# Mutations in a minibinder for the nucleoid-associated protein EWM49_01135

The starting design was an 80-residue helical minibinder set against a mostly helical site on EWM49_01135, a nucleoid-associated protein from the Terrabacteria group. All structures and outcomes described here are a model's predictions, plausible but untested by experiment.

Target sequence: MSSSMQKLMQQAQKMKREMQKAQEALNAKEFSVTKGGGVTVAMLGSKEVVEVTIDEDLFDKDNKEMVETLIIMAFNECIEQINAEEAAINEAITGSATGLF

Starting design: GEEELQALIVKFLVLVAVEADYDDDFLPRRILEIAEAEDPAAAVADIYRDHNERVAGRDSLRKRQAEELYDEIQRRLAAL

The predicted pose of the binder on its target:
Amino acid sequence: MSSSMQKLMQQAQKMKREMQKAQEALNAKEFSVTKGGGVTVAMLGSKEVVEVTIDEDLFDKDNKEMVETLIIMAFNECIEQINAEEAAINEAITGSATGLF
Amino acid sequence: GEEELQALIVKFLVLVAVEADYDDDFLPRRILEIAEAEDPAAAVADIYRDHNERVAGRDSLRKRQAEELYDEIQRRLAAL
Repeated sequence: MSSSMQKLMQQAQKMKREMQKAQEALNAKEFSVTKGGGVTVAMLGSKEVVEVTIDEDLFDKDNKEMVETLIIMAFNECIEQINAEEAAINEAITGSATGLF
Repeated sequence: GEEELQALIVKFLVLVAVEADYDDDFLPRRILEIAEAEDPAAAVADIYRDHNERVAGRDSLRKRQAEELYDEIQRRLAAL
């Protein structure tokens, strides 16, 4: 095995370890979104839902459809933030591979 | 050139290894296998097929990124 091949393999292993650490940190990070001033959704980066809170002032049958919409919006924004951060991690770590050549 | 292709292959293998949590010898073994292959496109295709079977049913950003890299790698190998 050549010296340059060994260096390539070592750098690939380093990238794997760094990406695993960053993904583990992301999985444990909390993302929280509040909509309409009273609907809060919190998710971990693993996409585990840890909190849904509806302000008492919004908890009325006349607000049912509005609250349902705000919940959907809050969940989707949490997922969007999580996906963006994961993409940034992957790009930052694999982008460093240009130095391999 | 060839340096860019090697970088794409390494990125692909790292994403695959993280997604499926392969053991510590996966990266050295697969890098060497592709480098020594008489048909590198077939070697990469075999790795991708085995990976897809292992992660079947998952929906993740890394799977989609790996697919994009795979397609680009195959396009570049076909052009050689």

Binder helix 1 laid V10, V14, L15 and V18 against a largely nonpolar target surface that included L8, A12, M15 and M19. Helix 2 covered target M5, M9 and Q13, while helix 4 met target Q23, E86, A87 and N90. Each trial mutated the reference, meaning the best design up to that point.

## Trial 1: R29→E

R29, in binder helix 2, made no lasting contact with the target. With R29→E, predicted binding was essentially unchanged, and the reference stood. The glutamate also stayed clear of the interface, which probably explains why the charge reversal mattered so little.

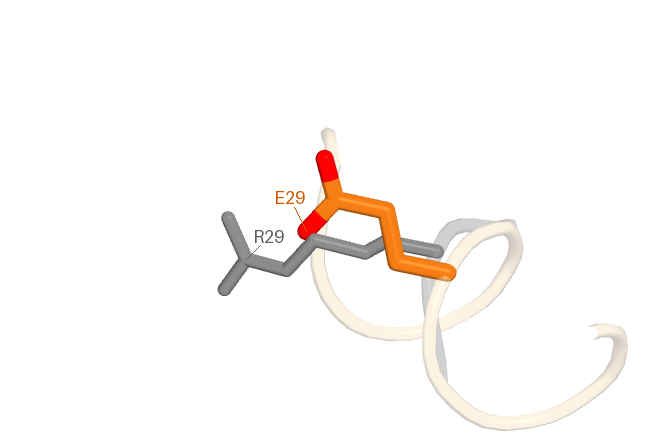
R29→E, with no target residue near enough to draw; close-ups show the old side chain in gray, the new in orange and target residues in blue. The close-ups each come from a single predicted structure, whose polar contacts are dashed; only those that persist from model to model count as bonds in the text.

## Trial 2: Q6→M/L27→F/R62→H

Binder Q6 grazed target F101, and L27 lay against target A12, Q13 and K16. R62 hydrogen-bonded to target Q23 and formed a salt bridge with E86. Predicted affinity fell sharply, and the mutant was discarded. The model could not place it reliably. The larger ring at 27 may have crowded the target helix, but the three effects could not be separated.

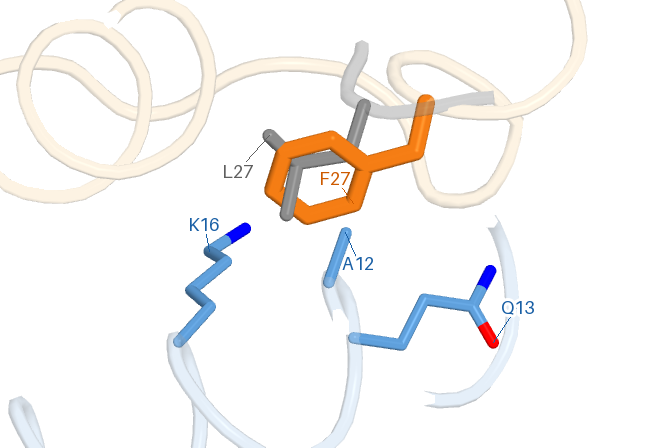
L27→F beside target A12, Q13 and K16.

## Trial 3: V14→T

V14, in binder helix 1, sat among target A12, M15, K16 and M19. By the model, V14→T was far less likely to bind, and it was rejected. No dependable complex emerged. Threonine is close to valine in shape, so the likely cost was burying a hydroxyl among nonpolar groups.

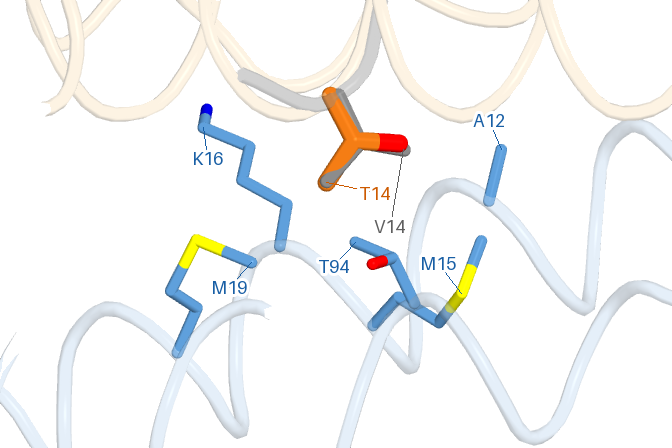
V14→T with target A12, M15, K16 and M19.

## Trial 4: E3→F/D24→N/I31→E

Binder E3 brushed target F101, loop residue D24 shared a backbone hydrogen bond with target Q13, and I31 rested on target M9. Predicted binding was greatly reduced, so none was kept. The binder's position became uncertain. A carboxylate against methionine was a plausible cause, though it was not tested alone.

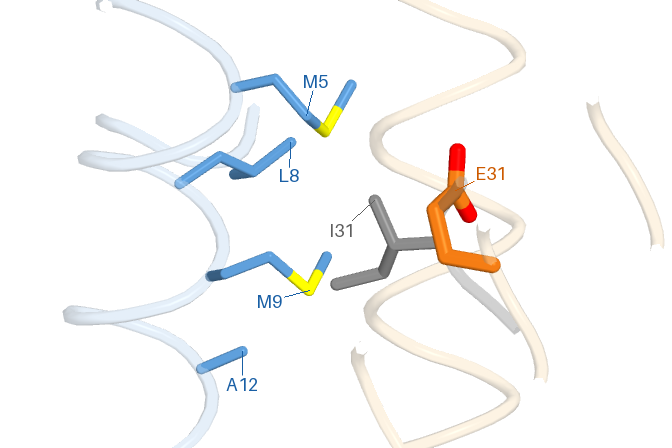
I31→E near target M5, L8, M9 and A12.

## Trial 5: K11→Q/A17→W/L27→T

Binder K11 leaned on target T94, A17 on target K16, and L27 on target A12, Q13 and K16. The combination was far inferior by the score and was dropped. It had no well-defined binding mode. Tryptophan might have been too bulky, or threonine too small and polar, but no single mutation could be blamed.

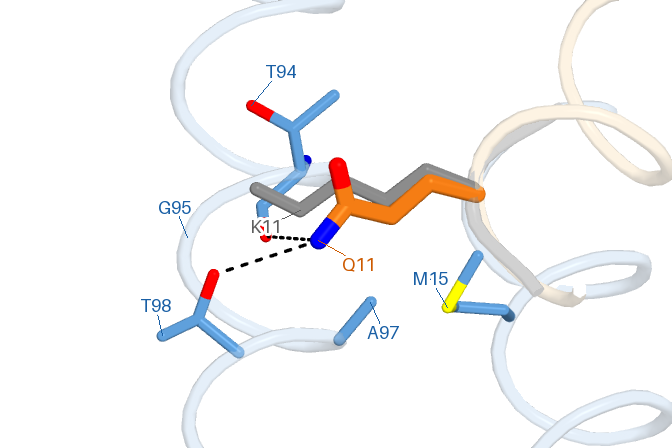
K11→Q near target M15, T94 and A97.

## Trial 6: K11→L/A17→G/I31→K

These mutations replaced the binder side chains touching target T94, K16 and M9, respectively. Predicted affinity dropped steeply, and the reference was retained. The model found no convincing arrangement. Glycine may have loosened helix 1, and lysine, like glutamate earlier, put a charge at the nonpolar position 31. Neither effect was isolated.

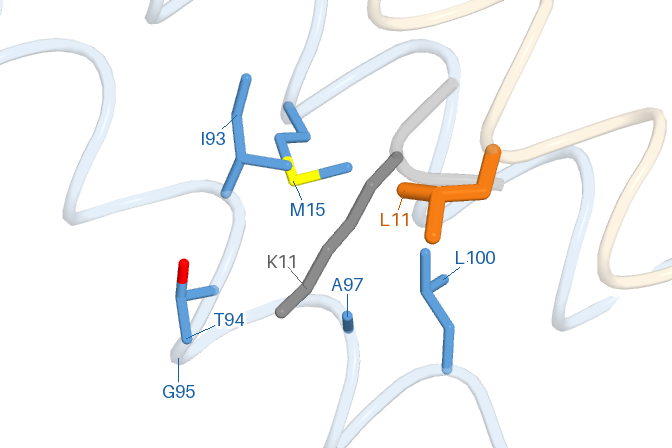
K11→L near target M15, I93, T94 and L100.

## Trial 7: V10→T

V10, in binder helix 1, contacted target L8, A12 and M15. V10→T left predicted binding about the same and was not adopted. Threonine kept L8 and A12 but lost M15, while binder Q6 gained contact with L8. This site appeared to tolerate a hydroxyl better than position 14, perhaps because it was less enclosed.

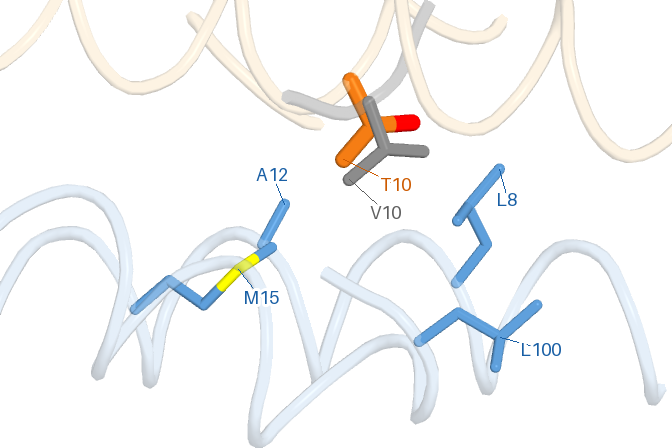
V10→T with target L8, A12, M15 and L100.

## Trial 8: L15→K

L15, in binder helix 1, lay against target M19 and N90. The lysine mutant was much less likely to bind, by the model, and was set aside. It could not be positioned with confidence. Leucine probably filled a sheltered space between two target helices, where a charged group would lose its hydration.

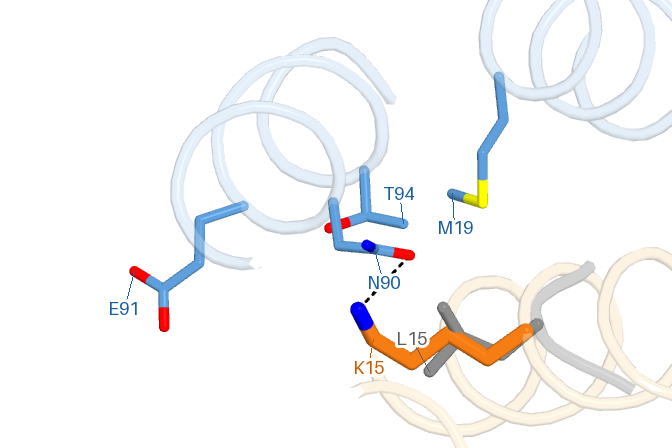
L15→K with target M19, N90, E91 and T94.

## Trial 9: V10→L

This trial enlarged binder V10, the neighbor of target L8, A12 and M15. Predicted affinity fell, and valine stayed. Leucine held all three contacts and added target L100, while binder I31 reached L8. The extra contacts did not explain the loss, although the tolerance of threonine suggested that a compact, β-branched shape fitted better.

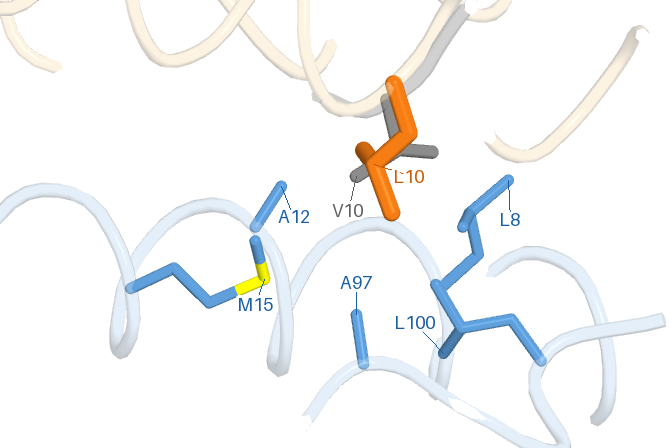
V10→L with target L8, A12, M15 and L100.

## Trial 10: L61→V

L61, in binder helix 4, rested against target E86 and A87. Predicted binding improved with L61→V, and the mutant became the reference. Valine preserved both contacts and added target N83. The shorter nonpolar side chain may have let the two helices nest more closely.

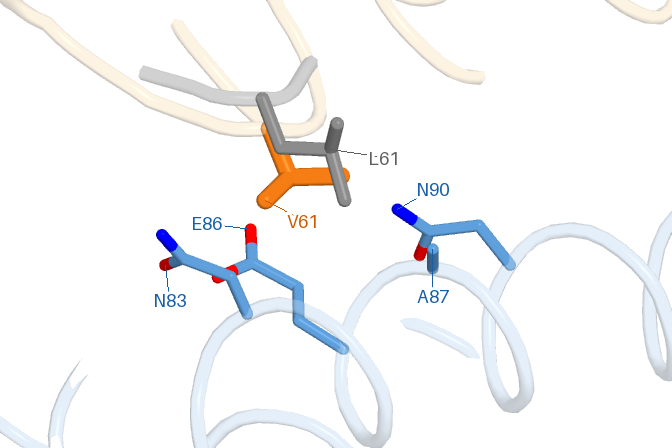
L61→V with target N83, E86, A87 and N90.

## Trial 11: D71→E

D71 lay farther along binder helix 4 and had no persistent target partner. D71→E was neither superior nor inferior by the score, so aspartate remained. Glutamate carried the same charge and likewise stayed off the target, presumably leaving the interface undisturbed.

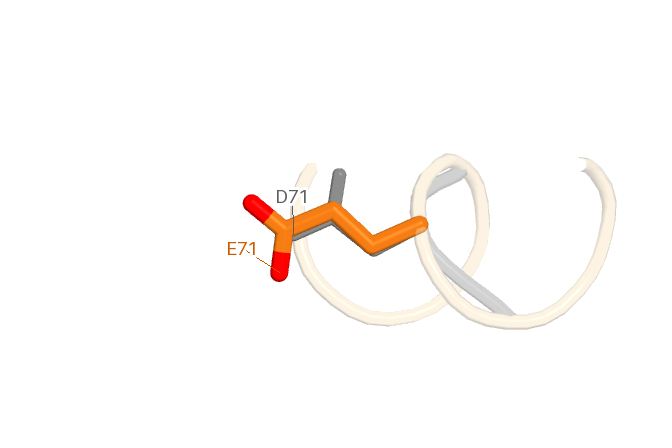
D71→E, with no target residue close enough to show.

## Trial 12: V18→D

V18, late in binder helix 1, contacted target K16, M19 and Q20. V18→D caused a large fall in predicted affinity and was rejected. No reliable complex was obtained. Although K16 offered a positive charge, valine had probably been covering its hydrocarbon stem and M19, a surface poorly suited to a carboxylate.

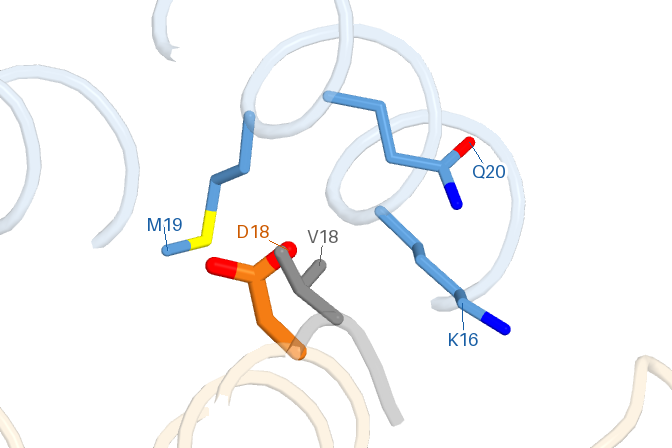
V18→D with target K16, M19 and Q20.

## Trial 13: V61→N

Binder V61 touched target N83, E86 and A87. With asparagine there, predicted binding was reduced, and valine was kept. N61 hydrogen-bonded to E86 and the N83 backbone while still touching A87. Binder L15 gained target T94, and binder R62 took up close contact with target N90 as Q65 gave it up. The new bonds may not have repaid the cost of stripping water from the amide.

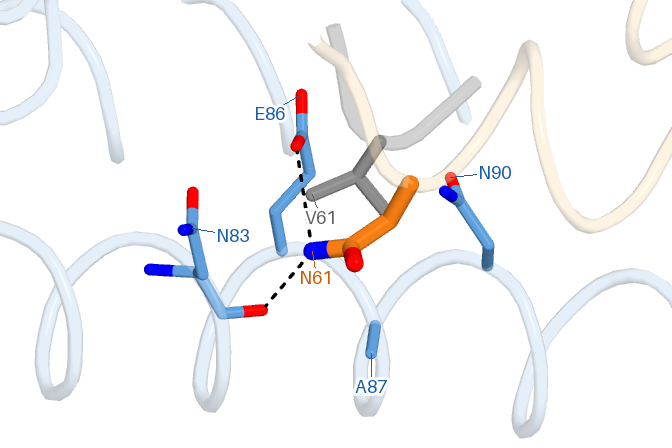
V61→N with target N83, E86, A87 and N90.

## Trial 14: V10→A/A17→Q/P28→H

In the reference, binder V10 contacted target L8 and A12, A17 touched target K16, and P28 touched target M9. The triple mutant was inferior by the score and was not retained. A10 only skimmed its neighbors, whereas Q17 and H28 kept the old partners. Binder K11 gained target M15, but the backbone hydrogen bonds from binder Y22 and D24 to target K16 and Q13 disappeared. Underfilling position 10 was one possible cause among several.

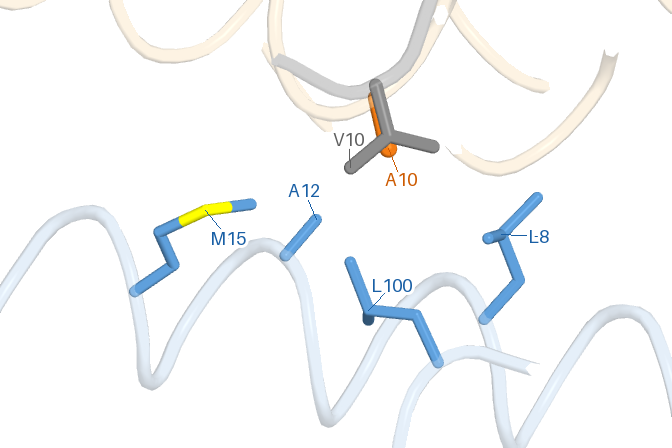
V10→A with target L8, A12, M15 and L100.

## Trial 15: R62→T

R62, in binder helix 4, had a hydrogen bond to target Q23 and a salt bridge to target E86. Predicted affinity rose with R62→T, which was carried forward. Threonine hydrogen-bonded to target Q23, E86 and N90, with a further backbone bond to E86. This compact network apparently outweighed both the lost salt bridge and a new, potentially repulsive approach of binder E19 to E86.

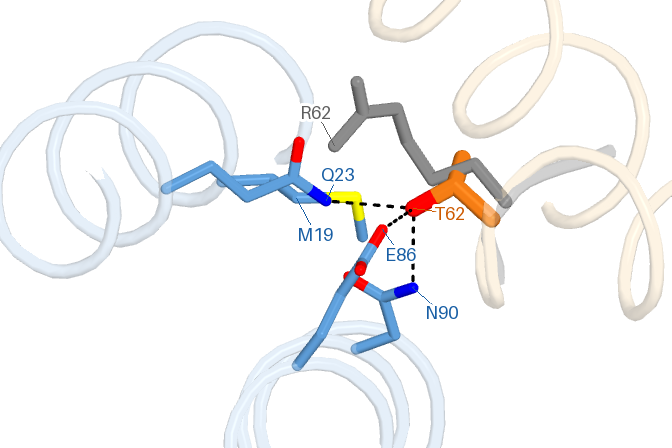
R62→T with target M19, Q23, E86 and N90.

## Trial 16: N52→Q

N52, in binder helix 3, did not consistently touch the target. By the model, N52→Q was about as likely to bind as the reference, which was left in place. The longer amide also found no target partner, consistent with a position outside the interface.

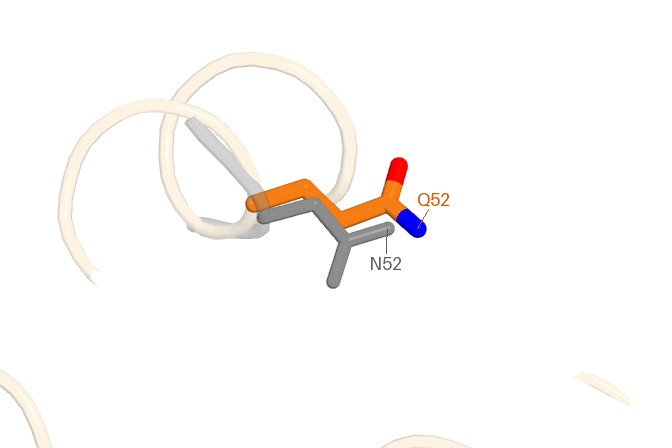
N52→Q, with no target residue within drawing range.

## Trial 17: P28→D/H51→F/L69→A

P28, in binder helix 2, lay against target M9 and Q13, while H51 in helix 3 and L69 in helix 4 had no regular target contacts. Predicted binding improved, and all three mutations were kept. D28 retained M9 and hydrogen-bonded to Q13; F51 and A69 remained off the target. Binder V10 regained target M15, and binder K11 formed a salt bridge with target E91. Hydrogen bonds from binder D21 to target Q20 and from binder Y22 to target K16 were lost. The Q13 bond may have helped, but so might changes within the binder's own fold.

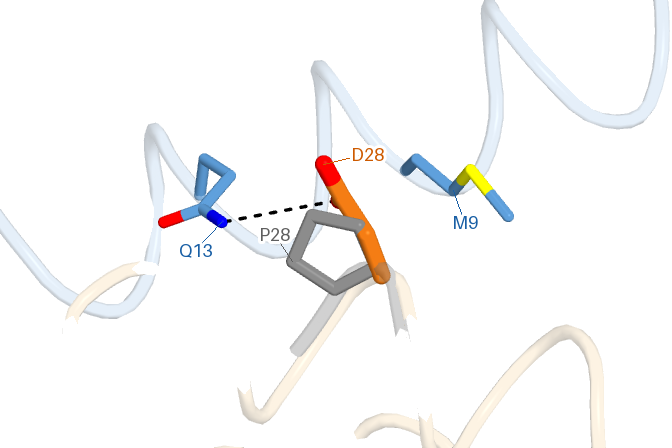
P28→D beside target M9 and Q13.

## The best design and what the target favors

The best design combined P28→D/H51→F/L61→V/R62→T/L69→A. Its interface was confidently modelled, and it was far more likely to bind than the starting design, by the model.

Final design: GEEELQALIVKFLVLVAVEADYDDDFLDRRILEIAEAEDPAAAVADIYRDFNERVAGRDSVTKRQAEEAYDEIQRRLAAL

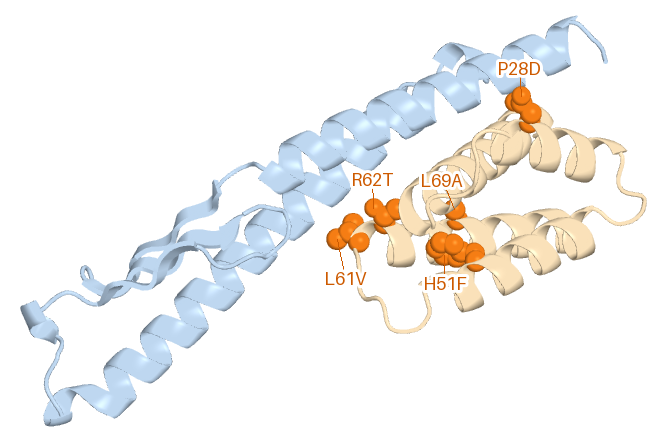
The final complex, with the target in pale blue, the binder in pale orange and side chains that differ from the start as orange spheres.

The predictions favored a nonpolar face on binder helix 1, with V14, L15 and V18 surrounding target M19. A single polar or charged replacement at any of these was very costly. Position 10 suited valine or threonine better than leucine. On helix 2, L27 and I31 seemed worth preserving against target A12 and M9, although they were only changed alongside other residues.

On helix 4, the predictions favored a small hydrophobic residue at 61 against target N83, E86 and A87, and a short hydrogen-bonding one at 62 among target Q23, E86 and N90. Aspartate at 28, beside target Q13, belonged to a favorable combination, while the single changes at 29, 52 and 71 made little difference. The main things to avoid were polar groups in the nonpolar center and added bulk or hydrogen bonds where a compact side chain already fitted.